Redesigning a nanobody against a 2'-5' RNA ligase family protein

The target is a 2'-5' RNA ligase family protein from Ottowia sp.

Target sequence: MPLPLPAPGLRRLFVCLLPHEPARHAIARLRSEWHWPAHRWWTESERLHVTVADPLYYADAELARLREGLRQLRFGPFTLRLQRAHVGGSHLVLQATPSPAFKALQAEVADLARRAHAPFWHRPGAHVTLSRDALGVAPPRLPQAIDWPVSEVCLVWLQLTPEVGRRHYEVLATCGASEALVAPAQLSFGFQ

Starting nanobody, numbered sequentially rather than by an antibody scheme: QVQLQESGGGLVQAGGSLRLSCAGSGRTSSLTLRAWFRQAPGKEREFVSSIDLRIGFPVYRDSVKGRFTIARDNAANAVYLQMNSLKPEDTAVYYCAAVDRETDIWYWGQGTQVTVSS

Co-folded model of the target and the binder:
Amino acid sequence: MPLPLPAPGLRRLFVCLLPHEPARHAIARLRSEWHWPAHRWWTESERLHVTVADPLYYADAELARLREGLRQLRFGPFTLRLQRAHVGGSHLVLQATPSPAFKALQAEVADLARRAHAPFWHRPGAHVTLSRDALGVAPPRLPQAIDWPVSEVCLVWLQLTPEVGRRHYEVLATCGASEALVAPAQLSFGFQ
Amino acid sequence: QVQLQESGGGLVQAGGSLRLSCAGSGRTSSLTLRAWFRQAPGKEREFVSSIDLRIGFPVYRDSVKGRFTIARDNAANAVYLQMNSLKPEDTAVYYCAAVDRETDIWYWGQGTQVTVSS
């Protein structure tokens, strides 16, 4: 089939966390130091993200209700700690340590989707994909954890960009964290 | 090769019912969304209803909500659109569509005519 025709009235949307510049730079530095096979592609820096709600297709009315619900979302700021590199199939990811705050955020997004009469789905746990071209590559070691502060949640439209033959991410709405709220703490006492 | 085949269209009186079916064949395992669109002569193709095959969540255009019901049968690789309380405004060619969640490529059936007479 040639390039897809537009599907009017539906958009592929997801809810995600975008990296601040220090996390973006730490990932770039990390990838430049790894012994990575020549000619294997990295996820482009502008497409790095942690998924909160996995991509689904939404009609215009659902999008409008999700945007309104996102404005009403309340959460406190927190930090994800990316600690383990993993290769599954063709995907190299950095996985975060378990985060009660992230789990609570996913639950809040699920609740807003339910109130919006919109679909919702997510995978457990937080991770960022560094490459989708990692088939057969042994996972490199992560020499130190990368901190990814979370102060904003984004509703993003995945678009096919025919001129360059790749997906473009357009932020449709954001919600900032409220410093008056305290996110659920991750229990970490350095015992082990 | 992905193929979608619609059936069940026809002529019906206003207030009547029809049930459209869409059978899929070929490599369909990554086709996450199934949808119905329609197009009347001289108008743009418009969304009618969709269902996500992984979560079973139906979505409807506002003008058909309460009258149309979309359902999936994953074992038969099929979706159905039950259309009740049909109106002349529902007259159109109805298209089944699916999208590959990995490539964003849309696949379309050839369409089935629904004609609602007053």
């Amino acid at each position: 089939m040639p390039l897809p025709l537009p599907a009017p009235g539906l958009r592929r949307l997801f809810v995600c966390l975008l990296p601040h510049e220090p996390a973006r730079h730490a990932i770039a530095r990390l990838r430049s130091e790894w012994h990575w096979p020549a000619h294997r592609w990295w996820t482009e820096s502008e497409r790095l993200h942690v998924t909160v709600a996995d991509p689904l297709y939404y009609a215009d009315a659902e999008l409008a209700r999700l945007r309104e619900g996102l404005r009403q979302l309340r959460f406190g700021p927190f930090t994800l700690r990316l600690q383990r590199a993993h290769v599954g199939g063709s995907h190299l990811v950095l996985q975060a340590t378990p985060s009660p705050a992230f789990k609570a955020l996913q639950a809040e997004v699920a609740d807003l989707a339910r109130r919006a009469h919109a679909p919702f789905w997510h995978r457990p746990g937080a991770h960022v994909t560094l490459s989708r071209d990692a088939l057969g590559v042994a996972p490199p070691r992560l020499p130190q954890a990368i901190d990814w502060p979370v102060s904003e949640v984004c509703l993003v439209w995945l678009q096919l960009t025919p001129e360059v033959g790749r997906r473009h991410y357009e932020v449709l709405a954001t919600c900032g964290a409220s410093e008056a709220l305290v996110a659920p703490a991750q229990l970490s006492f350095g015992f082990q | 090769q992905v193929q979608l085949q619609e059936s069940g269209g026809g002529l019906v009186q206003a207030g009547g019912s029809l049930r459209l079916s869409c059978a899929g064949s070929g490599r369909t395992s990554s086709l996450t969304l199934r949808a119905w669109f329609r197009q009347a002569p001289g108008k743009e193709r418009e969304f009618v209803s969709s269902i996500d095959l992984r979560i079973g969540f139906p979505v409807y255009r506002d003008s058909v909500k309460g009258r149309f019901t979309i359902a999936r049968d994953n074992a038969a690789n099929a979706v159905y659109l039950q259309m009740n309380s049909l109106k002349p405004e529902d007259t159109a060619v109805y298209y089944c569509a699916a999208v590959d969640r990995e490539t964003d490529i849309w696949y379309w059936g050839q369409g089935t005519q629904v004609t609602v007479s007053s």

All structures and binding outcomes here are computed predictions, and none has been measured.

1. The replacement T103K, in CDR3, is predicted to be damaging. T103 only grazes the target's R167, and with lysine in its place the complex has no reliable modelled arrangement. Setting a positive charge beside an arginine may cause repulsion, but there are no dependable new contacts to check that against. The starting design remains the incumbent, the best design so far.

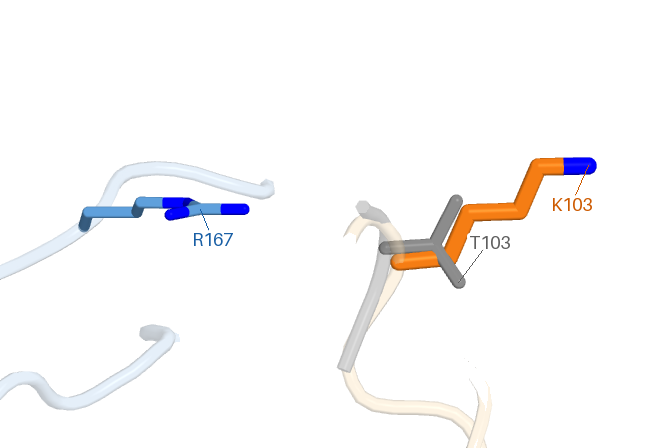
T103K near the target's R167, with the old side chain in gray, the new one in orange and target residues in blue. In every panel, a dashed line is a polar contact in that particular model; the discussion ignores those that don't recur across predictions.

2. A variant combining D100W and W106S in CDR3 is predicted to bind worse. In the incumbent, D100 lightly brushes the target's Y57, while W106 rests against A7, L10 and Y57. The variant cannot be placed with confidence. Serine could hardly cover the nonpolar surface that tryptophan does, and a bulky ring at 100 may be hard to fit, but either replacement could be responsible. Neither is kept.

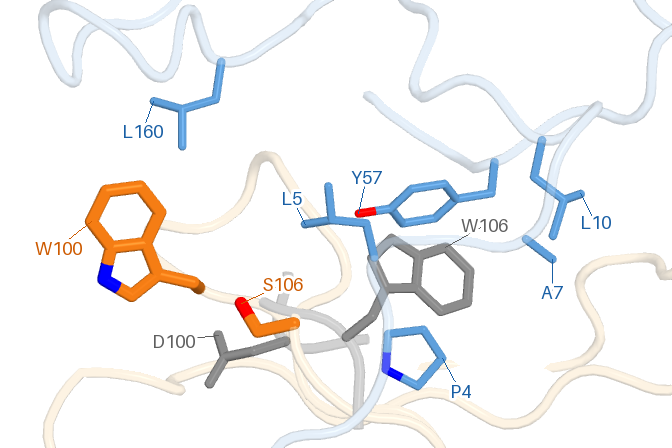
D100W and W106S, with target residues including A7, L10 and Y57.

3. Pairing I55T in CDR2 with R101K in CDR3 is predicted to be damaging. I55 lies against the target's P119 and W121, and R101 makes a backbone hydrogen bond to the target's R12. No trustworthy binding geometry emerges for the variant. Threonine brings a hydroxyl to a nonpolar contact, whereas lysine preserves the charge at 101, yet their effects cannot be separated. The incumbent stands.

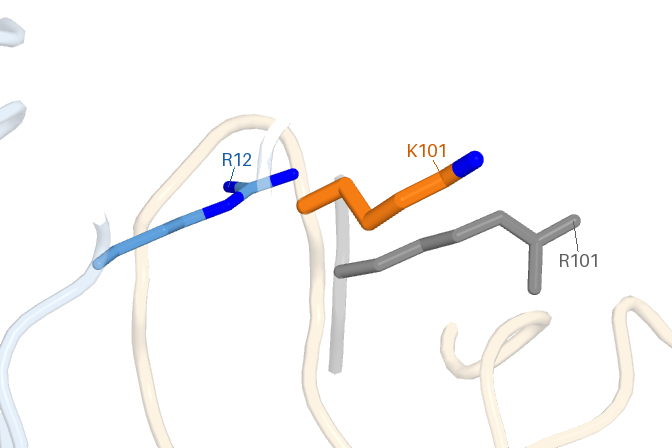
R101K beside the target's R12.

4. With V99R in CDR3, the nanobody is predicted to bind worse. The small, nonpolar valine sits against the ring of the target's Y57, and the arginine variant has no convincing placement. A long, charged side chain probably suits this spot poorly, particularly with the target's R12 nearby. Valine stays.

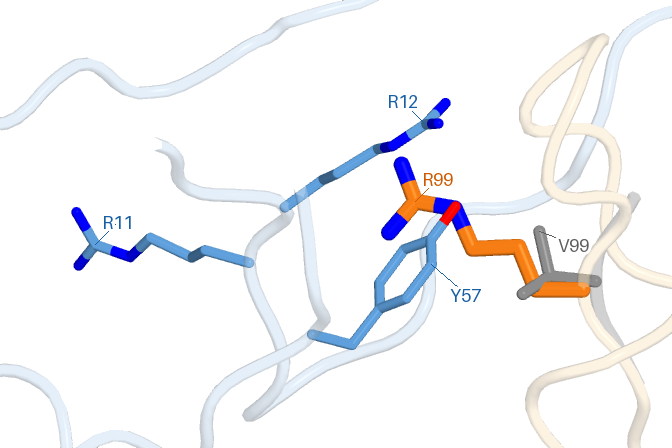
V99R, laid onto the earlier design's pose, with the target's R11, R12 and Y57.

5. The replacements I55L and W106F are together predicted to be damaging. Both preserve hydrophobic character, one at the contact with the target's P119 and W121, the other at the contact with A7, L10 and Y57. Even so, the model leaves the variant's position uncertain. Side-chain shape may matter at one or both sites, and the pair is dropped.

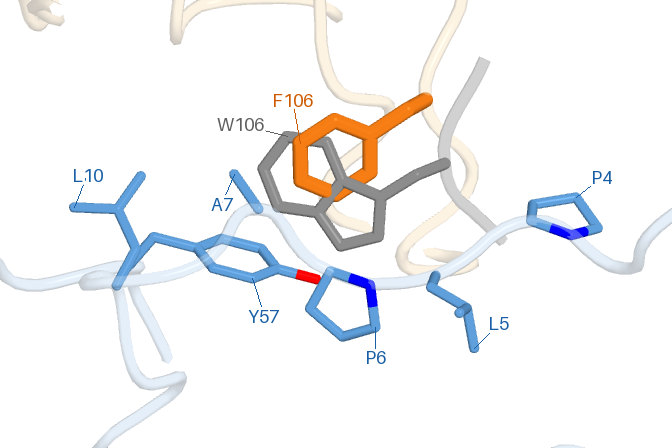
W106F among target residues including A7, L10 and Y57.

6. E102D, in CDR3, is predicted to be tolerated, with binding about unchanged. E102 makes a backbone hydrogen bond to the target's R167, which the shorter aspartate merely skims. Elsewhere, the nanobody's I55 trades P119 for L56, its W108 reaches A7, and its R54 leaves W121. These shifts may offset each other, or the hydrogen bond may contribute little. With no clear gain, the incumbent is retained.

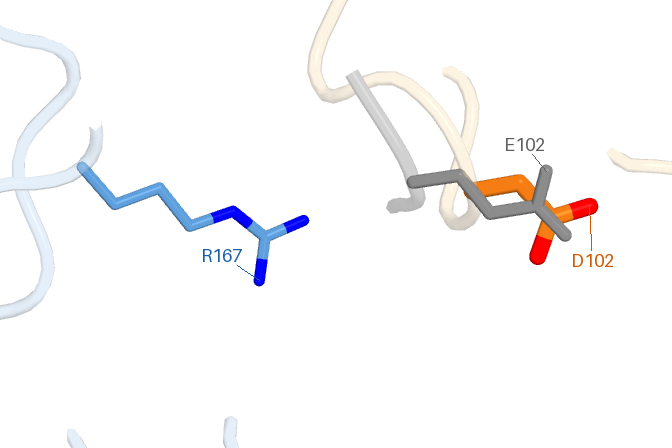
E102D next to the target's R167.

7. The CDR1 replacement T32I is predicted to be advantageous. Threonine has no consistent contact with the target, but isoleucine settles against Y57, which the nanobody's L33, V99 and W106 already touch. Isoleucine keeps threonine's branching near the backbone while offering a larger, wholly nonpolar surface, so it probably buries more of the tyrosine ring. The nanobody's F57 loses contact with the target's H117, apparently an affordable cost. This variant becomes the incumbent.

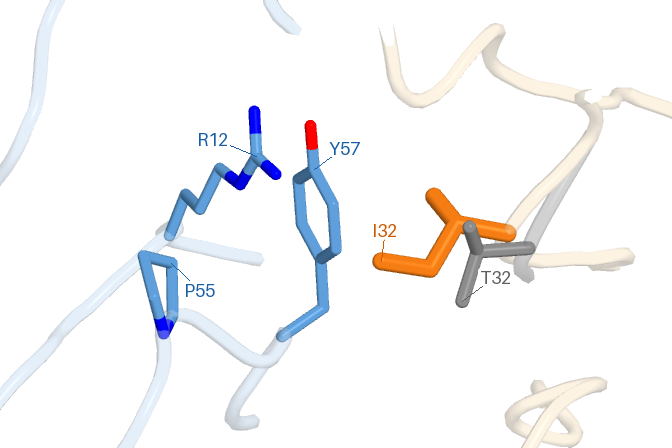
T32I with the target's R12, P55 and Y57.

8. Made alone on the new incumbent, I55L is predicted to bind worse. Isoleucine touches the target's P119 and W121, while leucine keeps W121 and contacts L56 in place of P119. The two side chains are isomers that differ in where they branch, so the penalty likely reflects fit rather than hydrophobicity. I55 is kept.

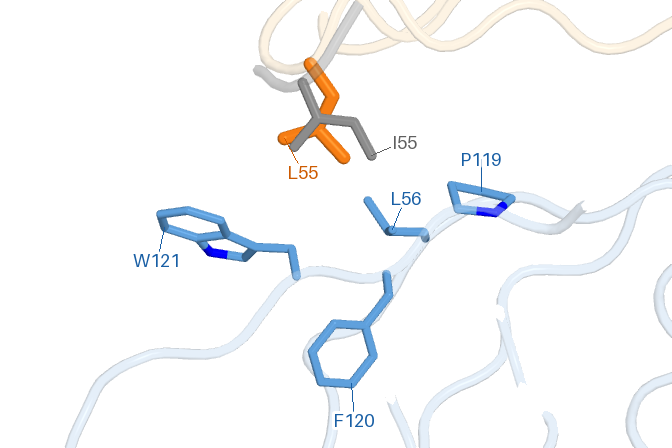
I55L with the target's L56, P119, F120 and W121.

9. R54S, in CDR2, is predicted to be severely damaging. Arginine lies against the target's W121, whereas serine makes no lasting contact. Arginine is more than a charge: its long chain and flat guanidinium group can both rest on an aromatic ring, which serine is probably too short to reach. A new contact between the framework's F37 and the target's L10 does not compensate, and the variant is discarded.

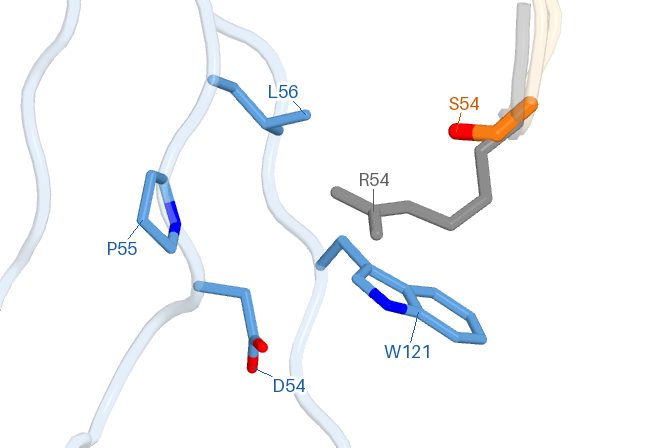
R54S with the target's D54, P55, L56 and W121.

10. A variant carrying F57V in CDR2 and D104S in CDR3 is predicted to bind worse. The nanobody's F57 covers the target's A118 and P119, but valine reaches only P119. D104 forms salt bridges with the target's R12 and R167, while serine just brushes L160. The nanobody's I55 also loses P119, although its V59 picks up that proline and its D62 pairs with the target's R65. Reduced packing, lost charge pairing or both could account for the result, so this variant does not show that either original residue is essential. The incumbent is unchanged.

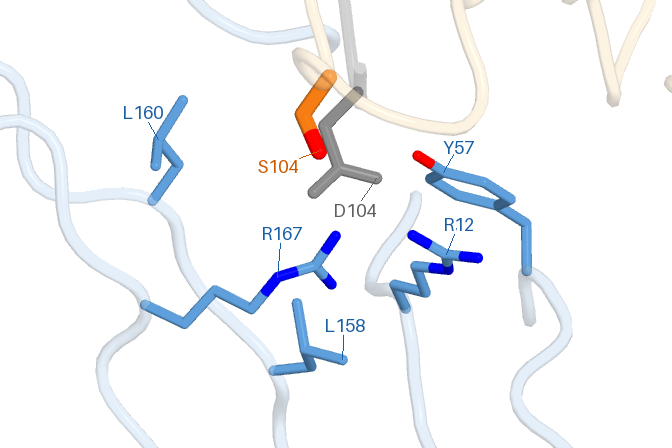
D104S with target residues including R12, L160 and R167.

11. R54Y is predicted to bind far worse. Although tyrosine could in principle stack on the target's W121 where arginine lay, the variant finds no dependable docking position. Since both a small polar residue and a large aromatic one fare badly here, the site seems to need arginine's particular reach, flexibility or charge. R54 stays.

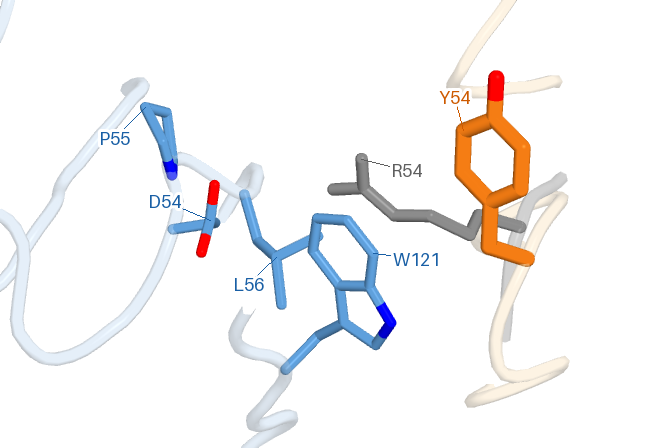
R54Y with the target's D54, P55, L56 and W121.

12. Combining F57R with T103A is predicted to be strongly damaging. Arginine at 57 still touches the target's A118 and P119, and alanine at 103 grazes L160 just as threonine does in the incumbent. The nanobody's R54 gains a hydrogen bond to the backbone of the target's P55, while I55 loses P119. Such modest changes do not readily explain so large a drop. A charged group may be a poor substitute for a phenyl ring on this nonpolar patch, but T103A could also contribute. Neither is carried forward.

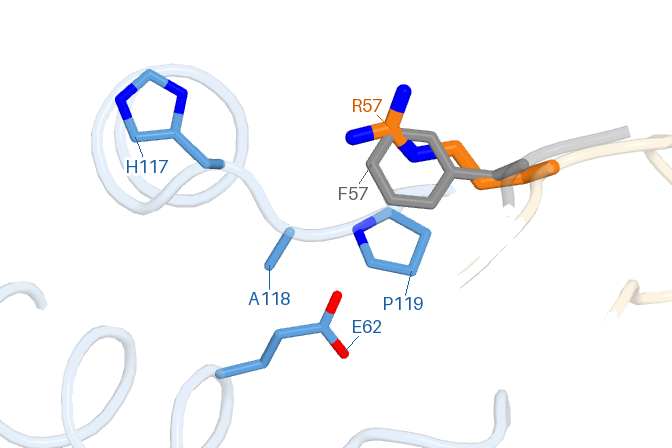
F57R with the target's E62, H117, A118 and P119.

13. On its own, W106F is predicted to bind much worse. In the incumbent, tryptophan contacts the target's L5, A7 and Y57. Phenylalanine keeps A7 and Y57 but touches L10 instead of L5. The nanobody's F37 also gains L10, and I55 slips off P119. The smaller ring may fill the space less well and let the nanobody shift, though the contacts alone hardly account for the size of the loss. Tryptophan is retained.

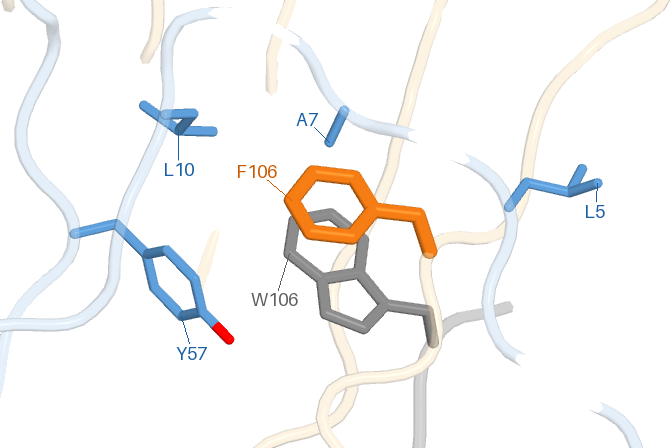
W106F with the target's L5, A7, L10 and Y57.

14. Together, V59R in CDR2 and D104G in CDR3 are predicted to be advantageous. V59 simply rests against the target's E62. Arginine forms a salt bridge with that glutamate, hydrogen-bonds to the backbone of the target's Y57 and lies against L10. Glycine at 104 gives up the salt bridges to R12 and R167 and only skims L160 and P162. Meanwhile, the neighbouring I105 gains contact with the target's P162, and the nanobody's K65 no longer sits near the like-charged R65 of the target.

Arginine appears well matched to a site offering an acid, a backbone acceptor and a nonpolar surface, and glycine may let CDR3 settle differently. Neither replacement is tested alone, so the credit belongs to the pair. The result does show that the predictions can do without D104's salt bridges in this setting. Both replacements join T32I in the new incumbent.

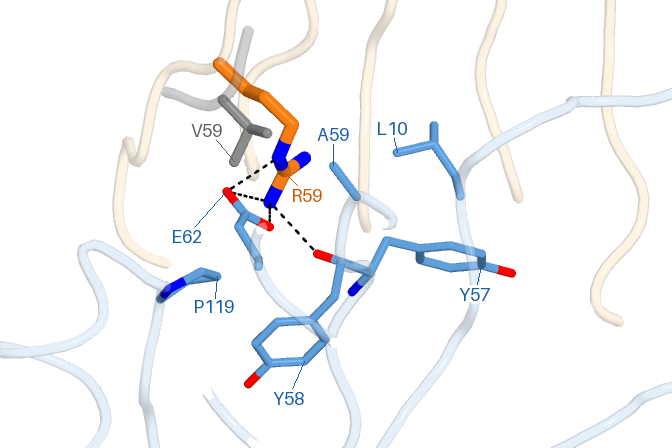
V59R with target residues including L10, Y57 and E62.

15. I55L, made on this incumbent, is predicted to be damaging. Here leucine keeps isoleucine's contacts with the target's P119 and W121, while the nanobody's I105 loses P162. The local contacts do not explain the decline, but leucine fares worse in both backgrounds where it is tried alone, which suggests a preference for isoleucine's shape. The replacement is not kept.

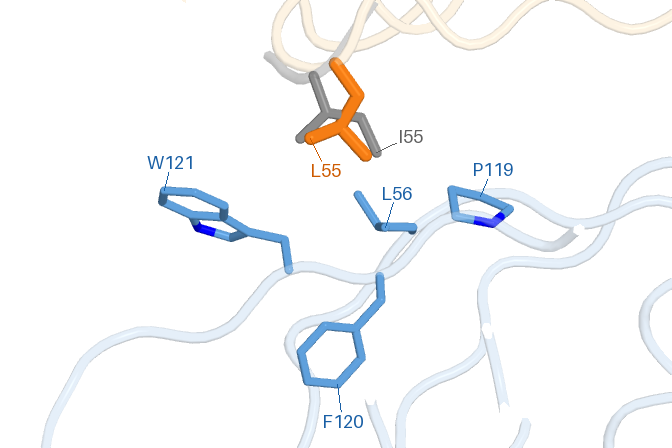
I55L with the target's L56, P119, F120 and W121.

The best design overall is the variant from step 14, carrying T32I, V59R and D104G. It is predicted to bind far better than the starting nanobody, with moderate confidence in the modelled interface.

Final sequence: QVQLQESGGGLVQAGGSLRLSCAGSGRTSSLILRAWFRQAPGKEREFVSSIDLRIGFPRYRDSVKGRFTIARDNAANAVYLQMNSLKPEDTAVYYCAAVDRETGIWYWGQGTQVTVSS

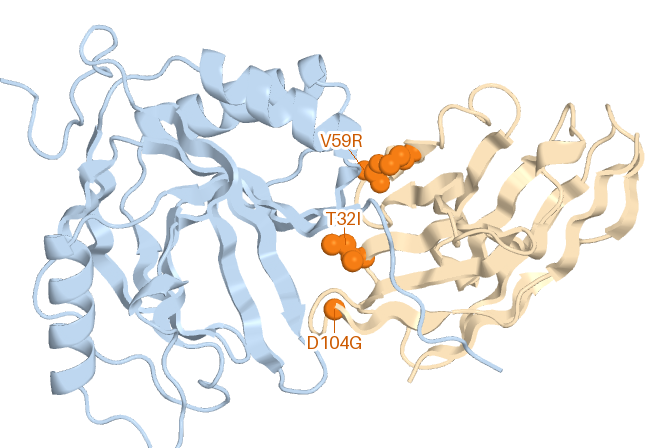
The final complex, with the target in pale blue, the nanobody in pale orange and the side chains that differ from the start as orange spheres.

The predictions favor nonpolar side chains around the target's Y57, supplied by the nanobody's I32, L33 and V99. On the target's stretch from H117 to W121, they favor arginine at 54, isoleucine at 55 and, less certainly, phenylalanine at 57. Arginine at 59, bridging to the target's E62, is favored in combination with glycine at 104. In the final model, R101 keeps its backbone hydrogen bond to the target's R12, I105 meets P162, and the framework's F37, R45, Y95 and W108 lie along the target's N-terminal segment. Tryptophan is preferred at 106, although that evidence comes from earlier designs and it is not among the final model's main contacts.

The predictions argue against positive charges at 99 and 103, serine or tyrosine at 54, and even the conservative-looking I55L and W106F. Overall, they favor a binder that extends its nonpolar packing and preserves the side-chain shapes that already fit, without needing to keep every salt bridge.